A binder for this DUF2796 domain-containing protein from Hyphomicrobiaceae must solve a problem of mixed chemistry. The site consists largely of strands, where small residues such as alanine, serine and threonine lie among acidic and basic side chains, so shape and charge have to be matched together. Every structure and effect described here comes from computation, not from measurement.

Target sequence: MFTGLAAAIFVLVSPAAADEAQHRQLGPHVHGQGTLDIAIEGKKISMELVAPGMDIVGFEHIATTDAQKEAVEKAKAKLTDVLSVFKLPAAANCKADAANVESRKETHHPGDKDDDDDDKPGAPQHSEFHATYTITCDAPESVTGMETVYFTNFAGAQLLNVNVTTSKGQTQAQMTRAKPTLDLAGVM

Starting binder: NIEELQREIIRYRIYIARAKLYINILKEQGGAASPAEIAYYEKLLAEYQREKAKVEEEYEREKAKEQQ

Backbone model:
Amino acid sequence: MFTGLAAAIFVLVSPAAADEAQHRQLGPHVHGQGTLDIAIEGKKISMELVAPGMDIVGFEHIATTDAQKEAVEKAKAKLTDVLSVFKLPAAANCKADAANVESRKETHHPGDKDDDDDDKPGAPQHSEFHATYTITCDAPESVTGMETVYFTNFAGAQLLNVNVTTSKGQTQAQMTRAKPTLDLAGVM
Amino acid sequence: NIEELQREIIRYRIYIARAKLYINILKEQGGAASPAEIAYYEKLLAEYQREKAKVEEEYEREKAKEQQ
């Protein structure tokens, strides 16, 4: 009965972890897939969302028309309202303390600028959305799951790769359009 | 700017939580984990905590400028 050990928590802490967010940004840009990193310590939840522009607004170039710019601003407003998008149990009594959302060009370390190829004809200029959040919950032990309307709000989004770290453990899970939920009881 | 500093603080909180958990896992494995490996990650944790403190100081300085 106890031989069915959970899928191994294999997310290694990299020795160069100061660049870990930048390492994630260096990976292949996959349409329909975003990442959601979550850390829960005491009453505080820290979250970071990174998603392709295609997922959020249906295009991934930098917005140039008024309609495209409006779509970006509406998406930022939706993502700023974090607890409406990523719903936590009411019993946890959570409040969003900070939300910072930006749409930006996909960026690289300064070493990527040895050659100014950004101006080449046909060179892709990919946009991404990057959000960070601080949430305080009065009863964090009640944060046993999450339900999201992310896929309903953002039609291009198909998958979120979620990494959750607590003092008790770490879990790696996926939220999808078909299953827009997380079970956190095992790490709370 | 203040928003960028807040983003950095949140990233460091995530990194710190991961480092703390990994150190605890290594210590619970007993003799399987080398003291050198634990020391490496404890040094990395301390570096994250120092860098977060620097960003927090800059954040407070920028907030104070806005209130003048």

The binder has two helices, the first lying against the target's strands. Each mutant is built on the current lead, the best design up to that point, and compared with it.

## Mutant 1: positions 7, 14, 17 and 44

Owing to arginine 7 to lysine, isoleucine 14 to histidine, alanine 17 to glutamate and leucine 44 to tyrosine, the complex is predicted to weaken greatly. No reliable pose emerges. In the lead, Arg7 pairs with target Glu102, Ile14 rests on target Asp37, Ala39 and Ser46, and Ala17 touches target Glu41, while Leu44 has no steady partner. An acid beside Glu41 or a polar ring at 14 could be costly, but neither is tested alone.

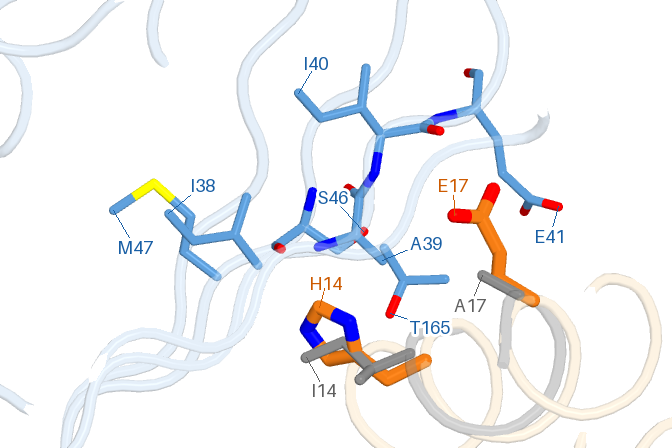
Isoleucine 14 to histidine and alanine 17 to glutamate, laid onto the earlier pose near target Ala39, Glu41 and Ser46, with old side chains gray, new ones orange and target residues blue. The close-ups each come from a single predicted structure, whose polar contacts are dashed; the text goes by what most predictions agree on, which may be fewer bonds.

## Mutant 2: position 18

If arginine 18 to glutamine is introduced, the predicted verdict for binding is improvement. Arg18 forms salt bridges with target Glu20 and Asp37 but also lies near the like charge of target Arg24. Gln18 gives up all of these and keeps the packing on target Thr165. The pose shifts, and binder Glu3 leaves target Asn100. A neutral amide may suit this mixed-charge patch better. This mutant becomes the lead.

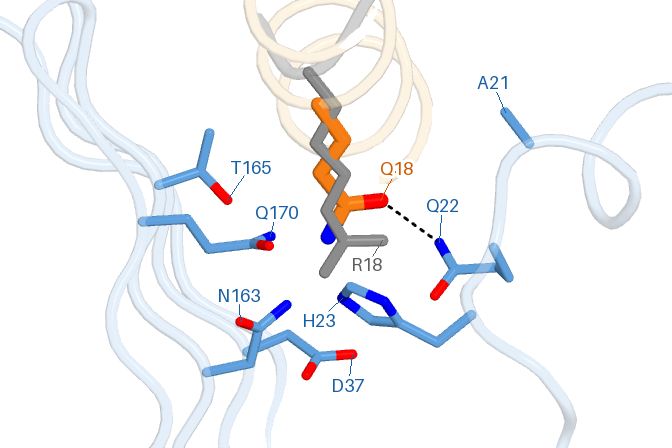
Arginine 18 to glutamine, with target Asp37, Asn163 and Thr165.

## Mutant 3: positions 6, 14, 18 and 44

Binding-wise, the mutant combining glutamine 6 to glutamate, isoleucine 14 to leucine, glutamine 18 to arginine and leucine 44 to lysine is predicted to be severely impaired. Arg18 regains target Asp37 but loses Thr165, and Leu14 lacks isoleucine's contact with target Met47. Position 6 still only grazes the target, and 44 stays free. As the pose moves, binder Arg11 loses its salt bridge to target Glu48. The blame cannot be apportioned.

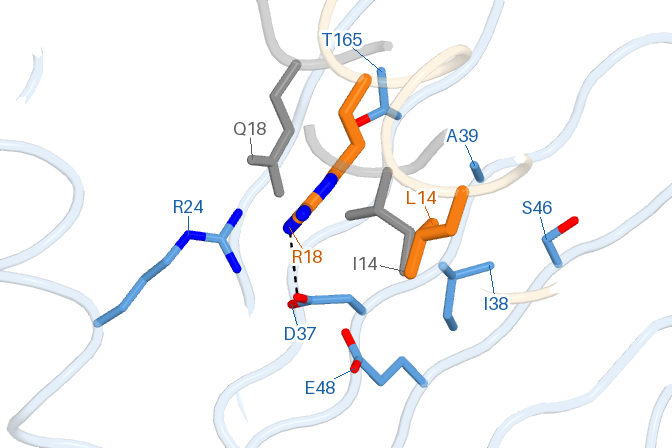
Isoleucine 14 to leucine and glutamine 18 to arginine, with target Asp37, Ala39 and Ser46.

## Mutant 4: positions 7, 15, 40 and 54

With arginine 7 to glutamate, tyrosine 15 to phenylalanine, tyrosine 40 to serine and lysine 54 to glutamate, the modelled complex holds about as before. Position 7 trades a salt bridge with target Glu102 for one with target Arg104, and gains a hydrogen bond to His130 while nearing the like charge of Glu48. Phe15 packs on target Asp19 and Gln22, replacing tyrosine's hydrogen bond to Asp19. Positions 40 and 54 make no steady contact. Gains and losses may cancel, and the lead stays.

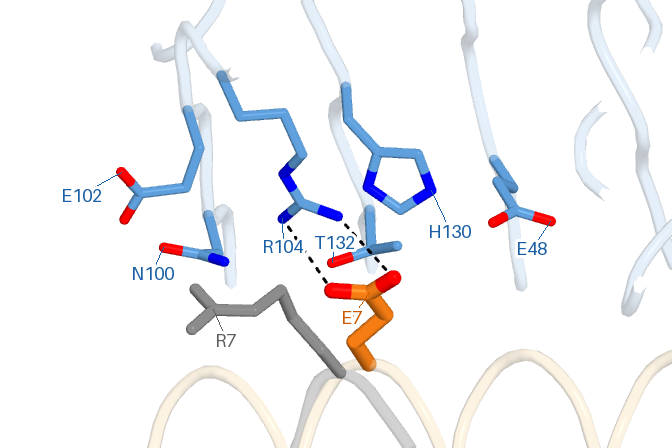
Arginine 7 to glutamate, with target Glu48, Glu102, Arg104 and His130.

## Mutant 5: positions 11, 21, 47 and 48

If arginine 11 to phenylalanine, leucine 21 to asparagine, glutamate 47 to arginine and tyrosine 48 to phenylalanine are introduced, the expected verdict is severe impairment. The binder finds no dependable placement. It gives up Arg11, the partner of target Glu48, and Leu21, which covers target Thr165, Gly169 and Gln170. These are likelier causes than positions 47 and 48, which have little or no contact.

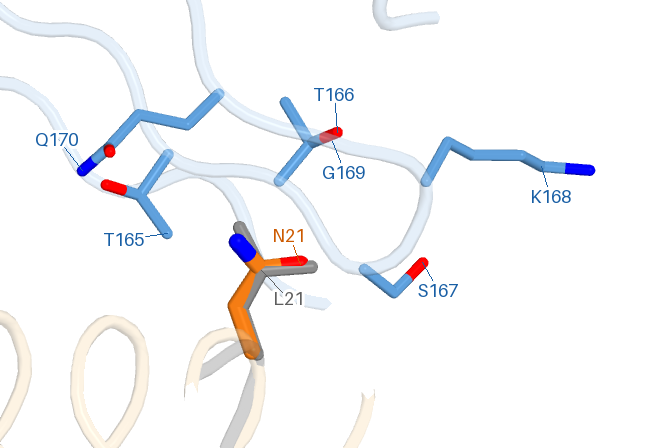
Leucine 21 to asparagine, laid onto the earlier pose near target Thr165, Gly169 and Gln170.

## Mutant 6: position 13

Binding-wise, the arginine 13 to isoleucine mutant is predicted to be impaired. Despite their shared charge, Arg13 packs against target Lys44; it also touches Ser46 and hydrogen-bonds to Thr134. Ile13 merely brushes Ser46, and in the shifted pose binder Ile10 moves from target Ser46 and Tyr133 to Thr134. Arginine's reach and hydrogen bond apparently outweigh the repulsion.

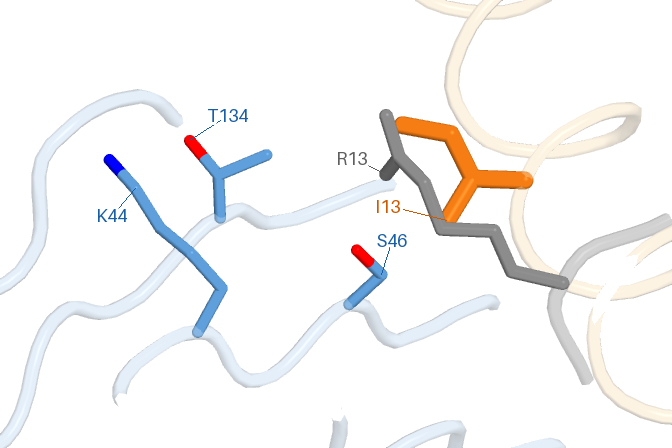
Arginine 13 to isoleucine, with target Lys44, Ser46 and Thr134.

## Mutant 7: positions 11, 20, 40 and 44

Owing to arginine 11 to proline, lysine 20 to alanine, tyrosine 40 to tryptophan and leucine 44 to tyrosine, the computed complex weakens sharply. Its pose becomes uncertain. The side chains that pair with target Glu48 (Arg11) and Glu41 (Lys20) are gone, and a mid-helix proline may distort the backbone. Positions 40 and 44 have no steady partners in the lead. No change is isolated.

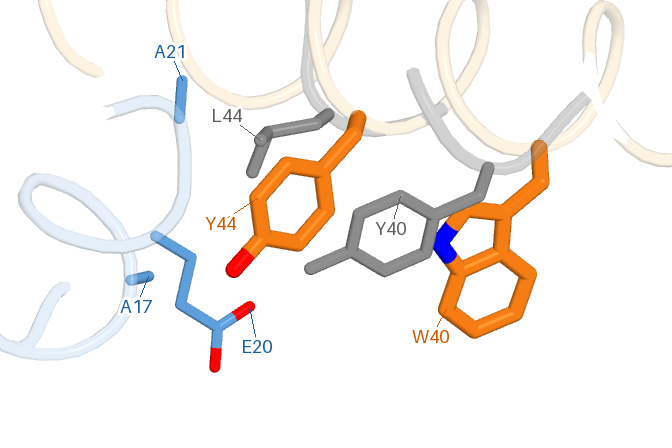
Leucine 44 to tyrosine and tyrosine 40 to tryptophan, laid onto the earlier pose near target Ala17, Glu20 and Ala21.

## Mutant 8: position 17

If alanine 17 to arginine is introduced, the predicted verdict is a large impairment. In the lead, Ala17 only skims target Ala39 and Thr165; with arginine, no trustworthy pose remains. Light contact need not mean spare room. Since glutamate here also belongs to a much poorer mutant, size seems a likelier obstacle than the sign of the charge.

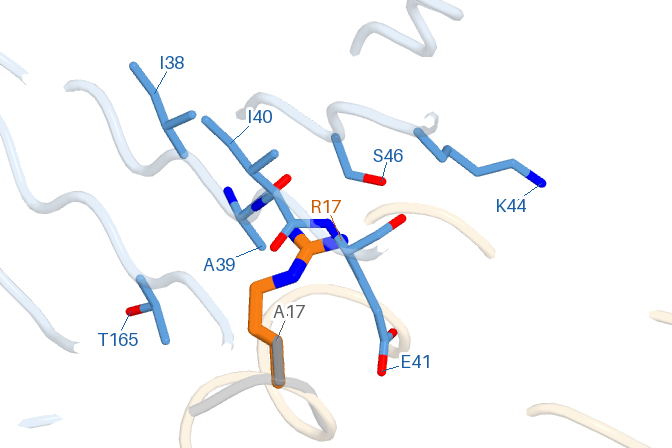
Alanine 17 to arginine, laid onto the earlier pose near target Ala39, Glu41 and Thr165.

## Mutant 9: position 21

Binding-wise, the leucine 21 to lysine mutant is expected to be badly impaired. Leucine lies on target Thr165, Gly169 and Gln170, whereas the lysine mutant cannot be placed reliably. This patch probably favors a nonpolar cover, a reading that also fits the asparagine in mutant 5.

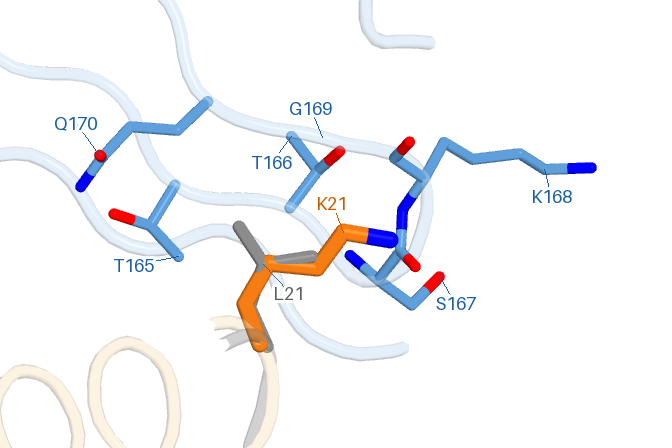
Leucine 21 to lysine, laid onto the earlier pose near target Thr165, Gly169 and Gln170.

## Mutant 10: position 51

With glutamate 51 to aspartate, the complex is predicted to stay about as strong. The pose shifts, but neither acid, on the second helix, touches the target steadily. The change is not kept.

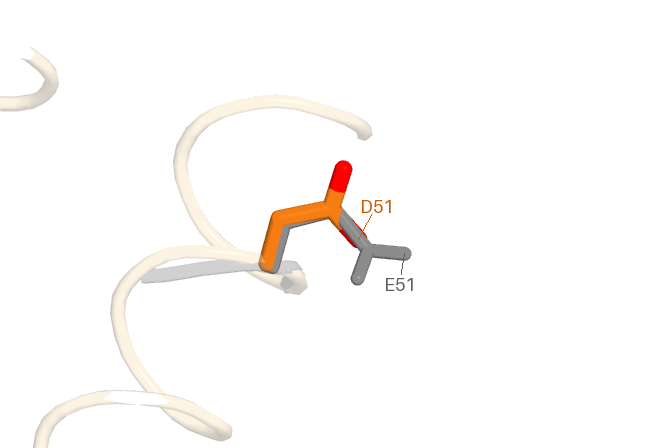
Glutamate 51 to aspartate, with the old binder laid onto the new pose and no target residue close enough to draw.

## Mutant 11: position 11

If arginine 11 to asparagine is introduced, the computed verdict is severe impairment. No credible pose survives. A short, neutral amide cannot reproduce arginine's packing and salt bridge with target Glu48. Phenylalanine and proline, tried earlier alongside other changes, also lack the charge, suggesting that this pairing anchors the helix.

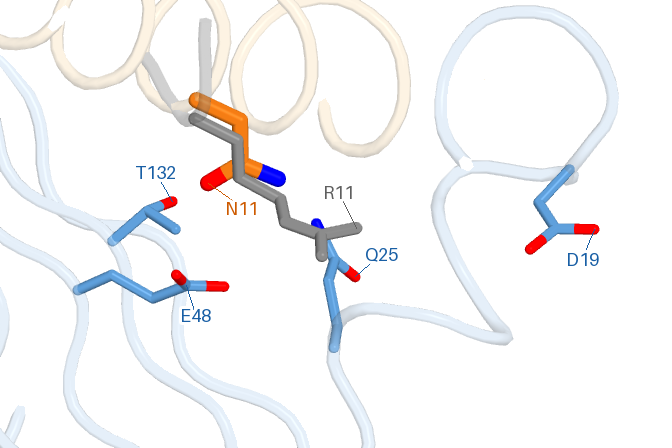
Arginine 11 to asparagine, with target Asp19, Glu48 and Thr132.

## Mutant 12: position 10

Binding-wise, the isoleucine 10 to valine mutant is predicted to be improved. Valine keeps the packing on target Ser46 and Thr132 but loses Tyr133, and binder Arg11 now lies near the like charge of target Arg104. These contacts do not explain the gain; perhaps the smaller side chain seats more easily. This mutant becomes the lead.

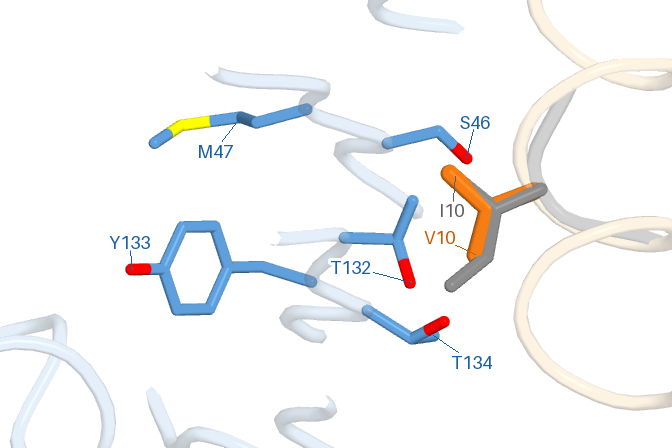
Isoleucine 10 to valine, with the old binder laid onto the new pose near target Ser46, Thr132 and Tyr133.

## Mutant 13: positions 3, 6, 7 and 29

Owing to glutamate 3 to proline, glutamine 6 to glutamate, arginine 7 to glutamine and glutamine 29 to methionine, the modelled complex strengthens. Pro3 packs on target Glu102 and makes a backbone hydrogen bond to Asn100, where Glu3 only packs. Glu6 preserves glutamine's hydrogen bond to Asn100. Gln7 exchanges the Glu102 salt bridge for hydrogen bonds to target Arg104 and the backbone of Asn100 and His130. Position 29 loses a faint contact, while binder Tyr41 gains target Ser14 and Arg13 leaves target Ser46. The new hydrogen bonds may explain the gain, but credit belongs to the set, which passes whole into the lead.

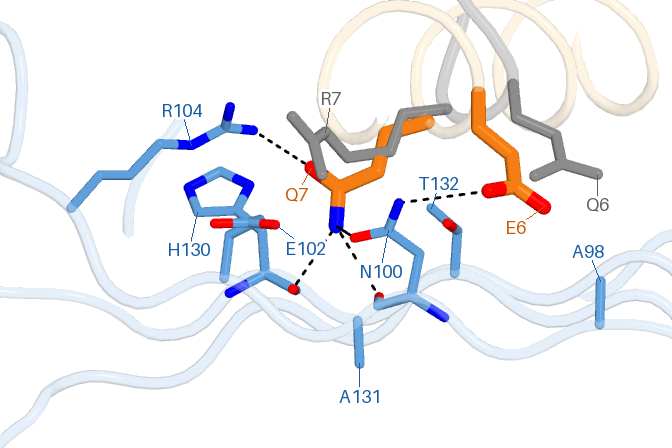
Arginine 7 to glutamine and glutamine 6 to glutamate, with target Asn100, Arg104 and His130.

## Mutant 14: position 10

If valine 10 to leucine is introduced, the expected verdict is a large impairment. In this lead valine touches only target Thr132. Leucine adds Ser46, but binder Ile14 loses target Met47. Valine and isoleucine both branch next to the backbone; leucine branches farther out and may prop the helix away from the strands.

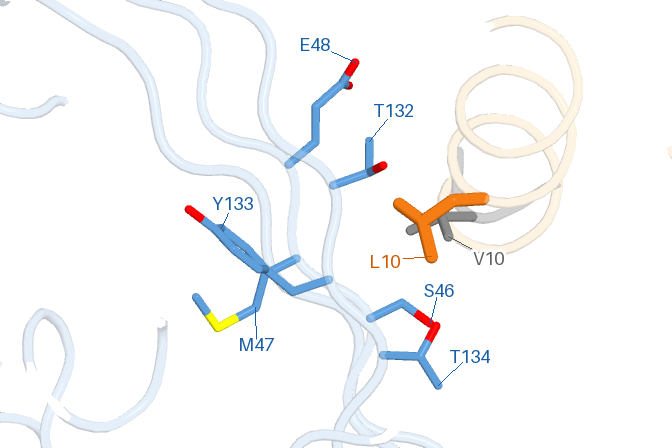
Valine 10 to leucine, with target Ser46, Met47 and Thr132.

## Mutant 15: position 24

Binding-wise, the asparagine 24 to lysine mutant is predicted to be essentially unchanged. Asparagine has no steady partner, while lysine reaches the backbone of target Ser167. That hydrogen bond to a loop may be too exposed to add much. The lead stays.

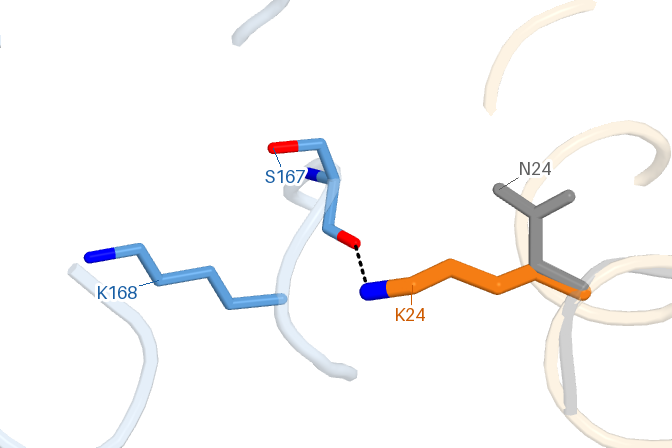
Asparagine 24 to lysine, with the old binder laid onto the new pose near target Ser167 and Lys168.

## Mutant 16: position 65

With lysine 65 to arginine, the computed complex holds much as before. Neither residue engages the target steadily, and a new contact between binder Tyr22 and target Ala6 brings no evident benefit. The change is not kept.

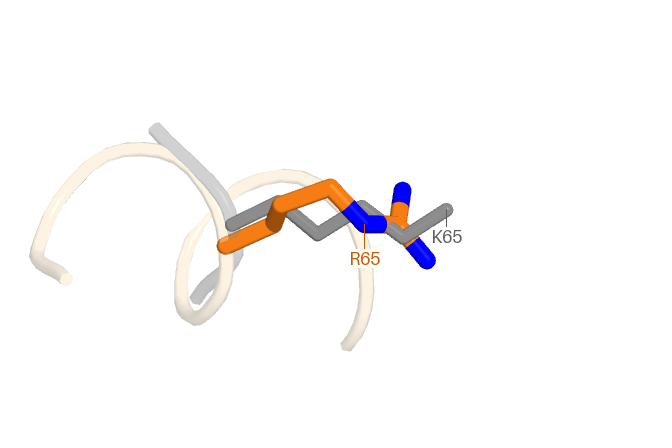
Lysine 65 to arginine, with the old binder laid onto the new pose and no target residue close enough to draw.

## What the target asks of a binder

The best design is mutant 13, which carries Pro3, Glu6, Gln7, Val10, Gln18 and Met29. It is predicted to bind far better than the start, with a confidently modelled interface.

Final binder: NIPELEQEIVRYRIYIAQAKLYINILKEMGGAASPAEIAYYEKLLAEYQREKAKVEEEYEREKAKEQQ

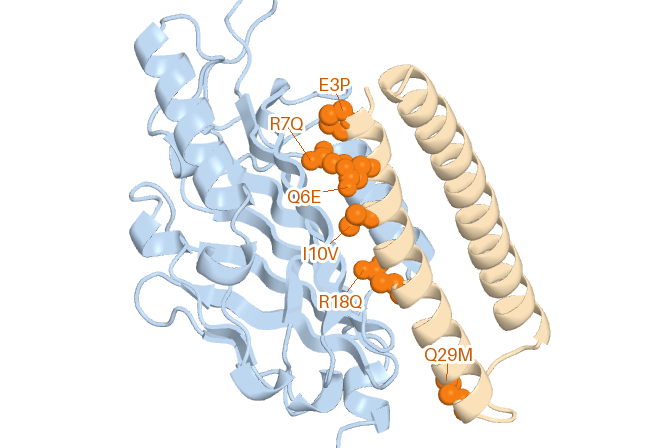
The whole final complex, with the target pale blue, the binder pale orange and side chains that differ from the start as orange spheres.

The predictions favor an interface carried by the binder's first helix. They call for compact valine at 10 on target Thr132, arginine at 11 for target Glu48, arginine at 13 reaching target Thr134, a small residue at 17, and neutral glutamine at 18 and nonpolar leucine at 21 on target Thr165. Pro3, Glu6 and Gln7 are favored as a group, hydrogen-bonding around target Asn100. Ile14 on target Ala39 and Ser46, and Lys20 paired with target Glu41, seem worth keeping, though neither is tested alone.

The predictions argue against leucine at 10, removing arginine at 11 or 13, bulk at 17, and charge or polarity at 21. An added salt bridge or contact is no guarantee of gain here: the fit of the whole helix appears to matter more.